The target is a CoA-binding domain-containing protein from Bacteroidia.

Target sequence: MKVTKNQIDTFLEPKKLAVAGVSRNEKKFGHVVFKELSKHGYEVLPINPKTDNINGTTCYPDVESLPENIDSILILTPKFETDKILQSSIKRGIKNIWVQQSSDTKETLRIAEEYEKEIILNKCIFMFAEPIRGVHKFHRTINKIFGALPK

Starting nanobody, numbered sequentially rather than by an antibody scheme: QVQLVESGGGLVQAGGSLRLSCAASGSGITSVAGGWYRQAPGKERELVAAIDLNGDTNYADSVKGRFTISRDNAKNTVYLQMNSLKPEDTAVYYCNFLLSVRDDGITEQEMYWGKGTPVTVSS

The two are predicted to dock like this:
Amino acid sequence: MKVTKNQIDTFLEPKKLAVAGVSRNEKKFGHVVFKELSKHGYEVLPINPKTDNINGTTCYPDVESLPENIDSILILTPKFETDKILQSSIKRGIKNIWVQQSSDTKETLRIAEEYEKEIILNKCIFMFAEPIRGVHKFHRTINKIFGALPK
Amino acid sequence: QVQLVESGGGLVQAGGSLRLSCAASGSGITSVAGGWYRQAPGKERELVAAIDLNGDTNYADSVKGRFTISRDNAKNTVYLQMNSLKPEDTAVYYCNFLLSVRDDGITEQEMYWGKGTPVTVSS
């Protein structure tokens, strides 16, 4: 399945998204994504069934509990959880779905092929750098996120 | 558990070359994605080059055609070959890894930063 530049731009420009696979463990990528996107002006709605709060932000137990106005989801779950979250996102009608590189399986690809709307697969949100106009601000945000030195 | 070993920086004349490496060691590492950022004095940190788990690469416009990023998954190591160096390439270069780590049968991604490798390009 081919990922278009317009899909990436559409996913990134609202600065509001749900993120599945966010944990309290600061080393885990989901925590890093949540923390850094929030710091850079994104409204991030974390999904984690095991807690109701991450760093003072309300955490949602599942996709079904998200507010109605959420149109984008980033899926960072371990492979064994990803397909359930993806199918819930499709059933909920979420328009812009990104499955993080390393979260997908062969079944993930099959689900995406059956779903007529294109899904961003097999791309790392933090490794992606676009020099294009609409994405230029996000590229700067990504550079700042990676520019924060761990102590 | 995970440790990063950085090497390859230093002082070089303009037009010269350097090769940076960053190796991750630790139990459970199954794959490596990563790259380099750099920060010159008085400037913000910027992406230089990145390579993902599929081996796809991305470069800052200022280094395209001069720098090459590569990866050795067997050694959990990424490399940055820097050719045709210019004084404006002077900076501290930080490697950043996104590692796939298997623990108790579950594979998850973890992020690590290097301490930084100074590079000085004299004219």

All structures and mutation outcomes here are computed predictions, not measurements.

## Trial 1: I106Q/Q109M

Q: The starting nanobody is our first template. Its CDR3 residue I106 rests against target P78 and F80, while its Q109 hydrogen-bonds to target Q100 and the backbones of F29 and Q101. Is complex formation favoured or disfavoured by I106Q/Q109M?

A: Disfavoured, in the prediction, so the template stays. No reliable binding arrangement emerges. Glutamine makes a hydrophobic contact polar, and methionine cannot reproduce an amide's hydrogen bonds; either could be responsible.

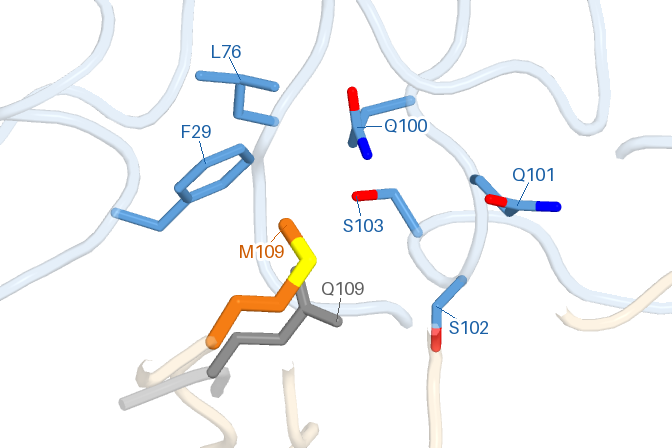
Q109M near target F29, Q100 and Q101, with the old side chain gray, the new one orange and target residues blue. Throughout, dashed lines are the polar contacts of just the one model drawn; the text follows the consensus of the predictions, so the two can differ.

## Trial 2: E108R/Q109S

Q: Binder E108, next to the hydrogen-bonding Q109, touches target P78 and forms a salt bridge with target K28. What would you expect from E108R/Q109S?

A: Expect weaker binding, likely. The nanobody cannot be placed with confidence. Arginine may repel the lysine, and serine may be too short to reach glutamine's partners.

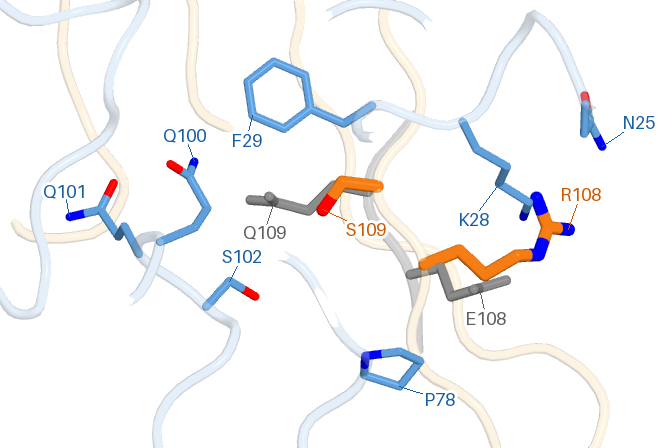
E108R/Q109S laid onto the template's pose, near target K28, P78, Q100 and Q101.

## Trial 3: I51F

Q: In CDR2, I51 only grazes target M127. What does I51F do to binding?

A: It weakens predicted binding and leaves the docking uncertain. So faint a contact does not explain the loss; perhaps the ring disturbs the nanobody's own packing.

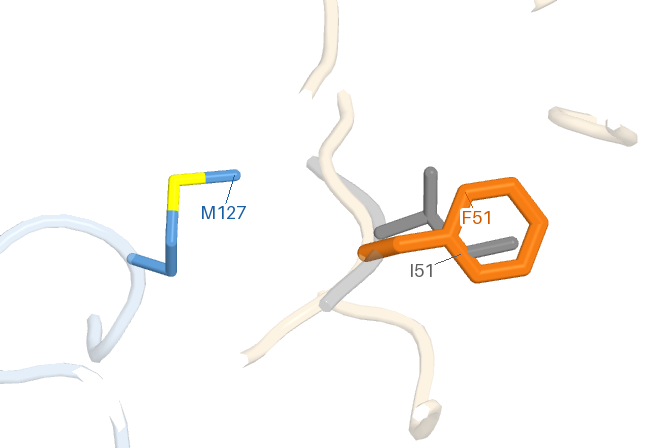
I51F laid onto the template's pose, beside target M127.

## Trial 4: D52L/T107S/E110R

Q: Binder D52 hydrogen-bonds to target Q101, T107 brushes target P78, and E110 meets target K27 and K28, salt-bridging the latter. In what direction, if any, would D52L/T107S/E110R move binding?

A: Downward, by prediction, with no dependable complex. Removing two acids, one beside a pair of lysines, plausibly spoils the polar fit, though no mutation is isolated.

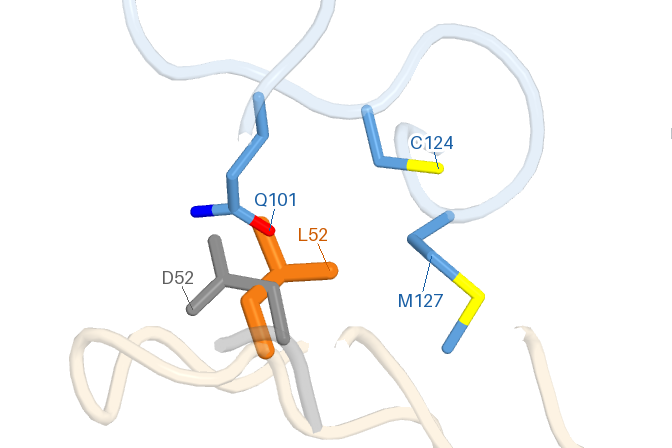
D52L laid onto the template's pose, near target Q101, C124 and M127.

## Trial 5: A50P

Q: A50 in CDR2 makes marginal contact with target M127. Is A50P favourable or unfavourable for binding?

A: Strongly favourable, as modelled, and it joins the template. Proline nestles against target F126 and M127, and the nanobody shifts. Binder V32 gains contact with target S102, and binder D52 with M127. Binder D52 and L53 lose their hydrogen bonds to target Q101, and L53 leaves S102. The nonpolar ring's fit to a hydrophobic patch seems to outweigh those losses.

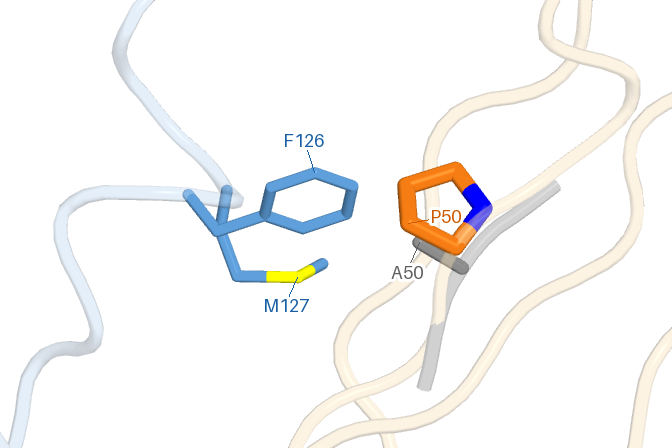
A50P beside target F126 and M127.

## Trial 6: Q109V

Q: Binder Q109 still hydrogen-bonds to target F29, Q100 and Q101. Does Q109V favour or disfavour complex formation?

A: It heavily disfavours it in the prediction, which finds no convincing placement. This single mutation points to the glutamine itself: short, branched valine has no side-chain hydrogen bonds to offer and may also distort the backbone pairing.

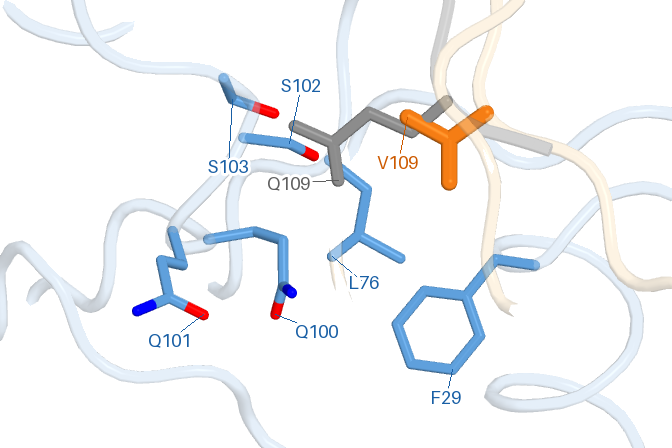
Q109V among target F29, Q100, Q101 and S103.

## Trial 7: I51W/T107D

Q: Binder I51 skims target M127, and binder T107 skims target P78 and K79. What would you expect from I51W/T107D?

A: Expect stronger binding, probably; both mutations enter the template. D107 now lies against K79, where a negative charge should be welcome. W51 still only skims M127, so contacts suggest no benefit there, though one cannot be excluded. Despite trial 3, this background evidently accommodates an aromatic residue at 51.

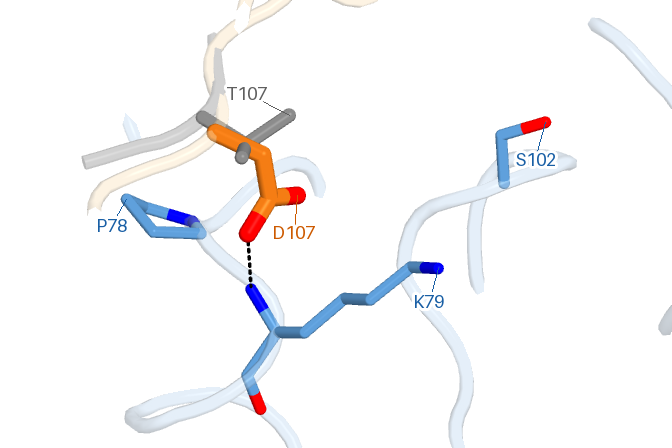
T107D near target P78, K79 and S102, with the old binder laid onto the new pose.

## Trial 8: D52I/T57F/I106W

Q: Binder D52 sits against target M127, which binder T57 lightly touches, and binder I106 covers target P78 and F80. What does D52I/T57F/I106W do to binding?

A: It greatly weakens predicted binding, and no trustworthy arrangement remains. The two large rings may crowd the interface, or the lost aspartate may matter; we cannot separate these explanations.

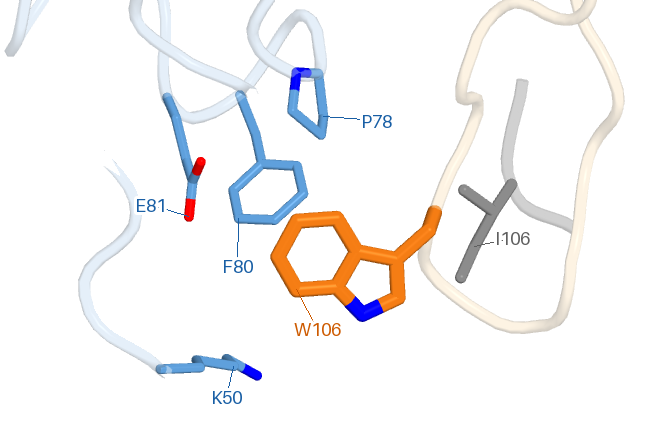
I106W near target P78, F80 and E81.

## Trial 9: G35D/I106L/Y112A

Q: G35 in CDR1 just reaches target F126. In CDR3, I106 contacts target P78 and F80, while Y112 has no consistent partner. Which way, if any, would G35D/I106L/Y112A move binding?

A: Sharply downward, as computed. The nanobody repositions, L106 keeps only F80, and D35 presses against F126. Putting a charge against that hydrophobic ring may be costly, as may losing the P78 contact or the tyrosine.

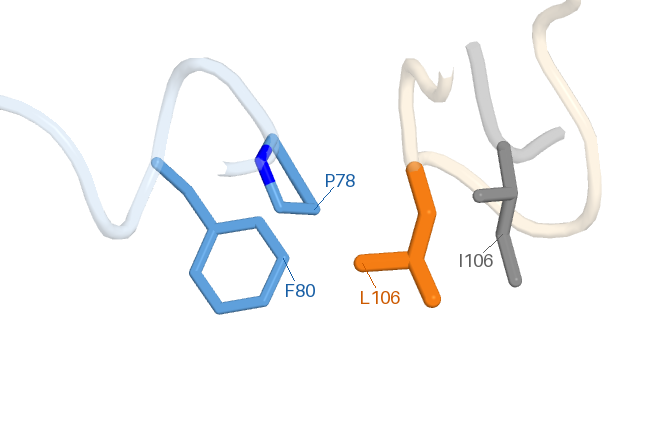
I106L beside target P78 and F80.

## Trial 10: N96L/D107T

Q: In CDR3, N96 grazes target F126 and D107 leans on target K79. Is N96L/D107T favourable or unfavourable?

A: Unfavourable for predicted binding. Binder L96 does settle against F126, and binder M111 gains contact with target V32, but T107 only brushes target P78 and K79. Losing the acid beside the lysine probably costs more than the new packing returns.

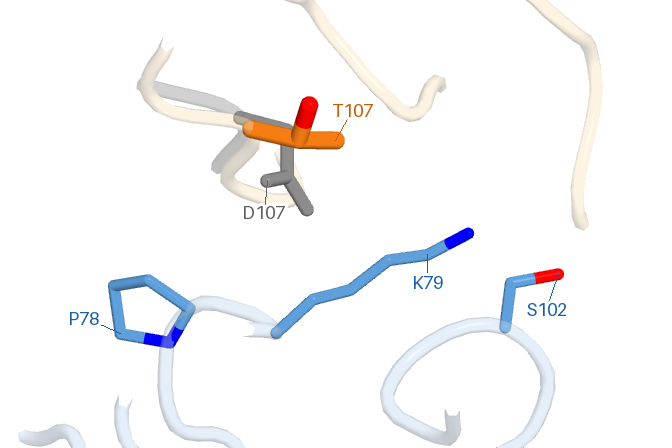
D107T near target P78, K79 and S102.

## Trial 11: D52F/E110D

Q: Binder D52 contacts target M127; binder E110 lies along target K27 and salt-bridges target K28. Is complex formation favoured or disfavoured by D52F/E110D?

A: Strongly disfavoured, says the prediction, and the binding geometry is unresolved. Aspartate may fall short of K28. Every hydrophobic replacement of D52 has also accompanied a loss, although always alongside other mutations.

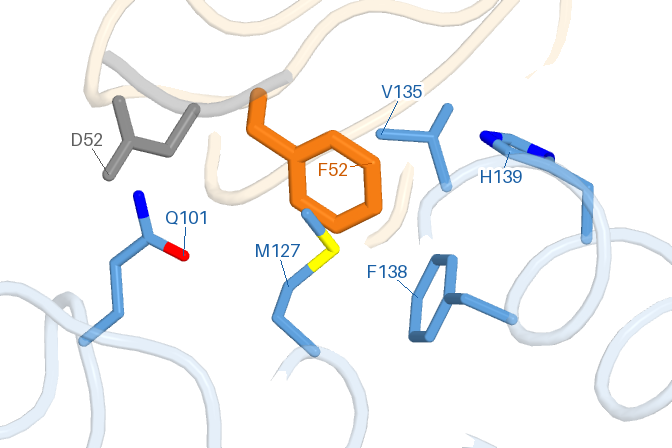
D52F among target Q101, M127, V135 and F138.

## Trial 12: E108D

Q: Binder E108 touches target P78 and pairs with the charge of target K28. What would you expect from E108D?

A: Expect roughly unchanged binding; the template keeps E108. Aspartate preserves both contacts, including the salt bridge, suggesting that charge matters more here than length.

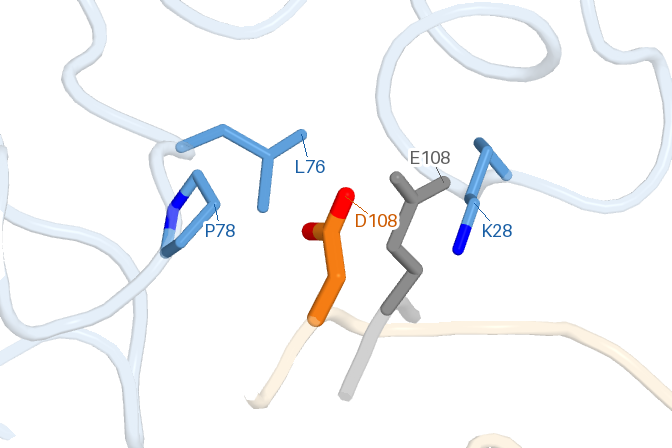
E108D near target K28, L76 and P78.

## Trial 13: D56E/D107S/E108D

Q: D56 in CDR2 lightly touches target K123 and M127. Binder D107 meets target K79, and binder E108 meets target K28 and P78. What does D56E/D107S/E108D do to binding?

A: Nothing notable; predicted binding holds steady and the template stays. Yet the pose changes. E56 grazes only M127, D108 loses the salt bridge, and binder I106 leaves target P78 and F80. Meanwhile, the backbones of binder S107 and R102 hydrogen-bond to K28, binder D103 meets P78, and binder D104 hydrogen-bonds to target S23. The new contacts apparently offset the lost ones.

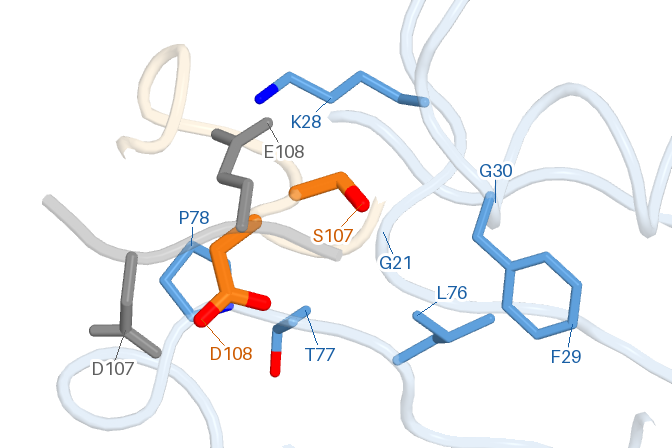
D107S/E108D near target K28, F29 and P78, with the old binder laid onto the new pose.

## Trial 14: L98W

Q: L98 in CDR3 rests on target F29. In what direction, if any, would L98W move binding?

A: Far downward, by prediction, with no credible docking. Both residues are hydrophobic, so size and shape are the likely problem: tryptophan may not fit where leucine does.

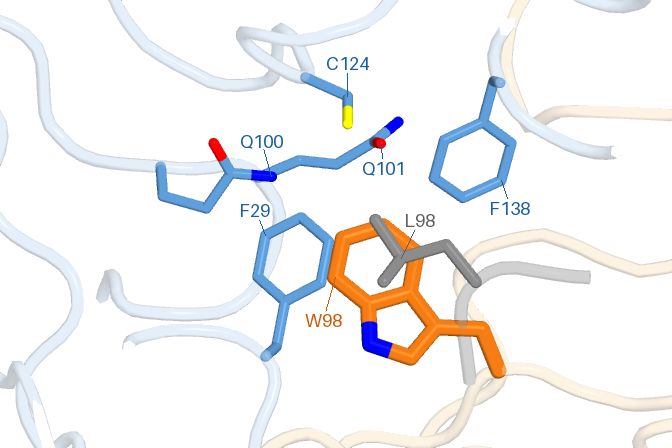
L98W among target F29, Q100, C124 and F138.

## Trial 15: D56E/N96L/E108D

Q: Binder D56 skims target K123 and M127, N96 skims target F126, and E108 engages target K28 and P78. Is D56E/N96L/E108D favourable or unfavourable?

A: Favourable, as modelled, and all three are kept. Binder L96 fits against F126, and binder M111 again reaches target V32. D108 retains its contacts and salt bridge, while E56 merely brushes M127. Leucine's packing, now with D107 present, is a plausible source of the gain, but it is not tested alone.

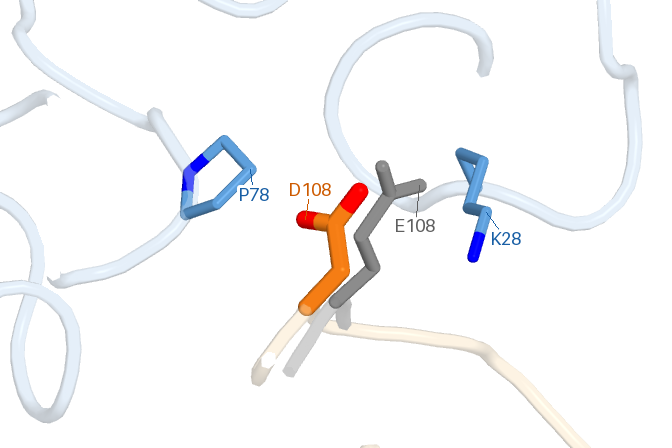
E108D beside target K28 and P78.

## What this target wants

The best design carries A50P/I51W/D56E/N96L/T107D/E108D and is predicted to bind far better than the starting nanobody.

Its sequence: QVQLVESGGGLVQAGGSLRLSCAASGSGITSVAGGWYRQAPGKERELVAPWDLNGETNYADSVKGRFTISRDNAKNTVYLQMNSLKPEDTAVYYCLFLLSVRDDGIDDQEMYWGKGTPVTVSS

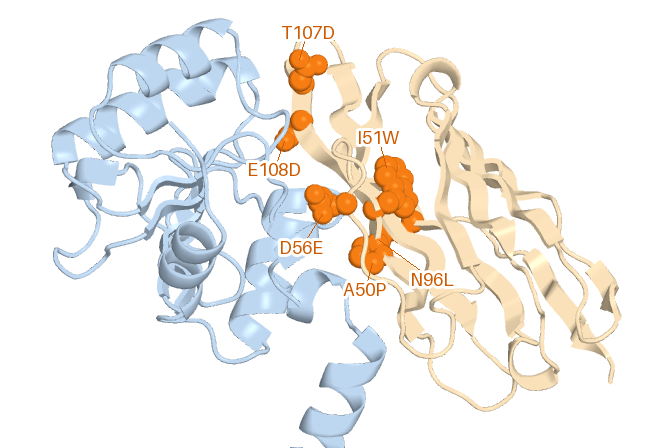
The whole final complex, with the target pale blue, the binder pale orange and side chains that differ from the start as orange spheres.

The predictions favour moderately sized nonpolar side chains on the target's hydrophobic patches: binder P50 against target M127, L96 against target F126, L98 against target F29, and I106 against target P78 and F80. Single mutations support P50 and L98 most directly.

They also favour a polar CDR3 stretch. Binder Q109 hydrogen-bonds to target Q100, Q101 and S103, while the backbones of binder Q109 and M111 pair with target F29 and K27, respectively. An acid at binder position 107 suits target K79, and acids at 108 and 110 suit target K28, with either aspartate or glutamate serving at 108.

On the binder, the predictions argue most clearly against replacing Q109 or enlarging L98 to tryptophan, and also disfavour I51F in the starting design. With less certainty, because the mutations come in groups, they discourage positive charges facing target K28, hydrophobic replacements for binder D52, changes to binder I106, and an acid against target F126.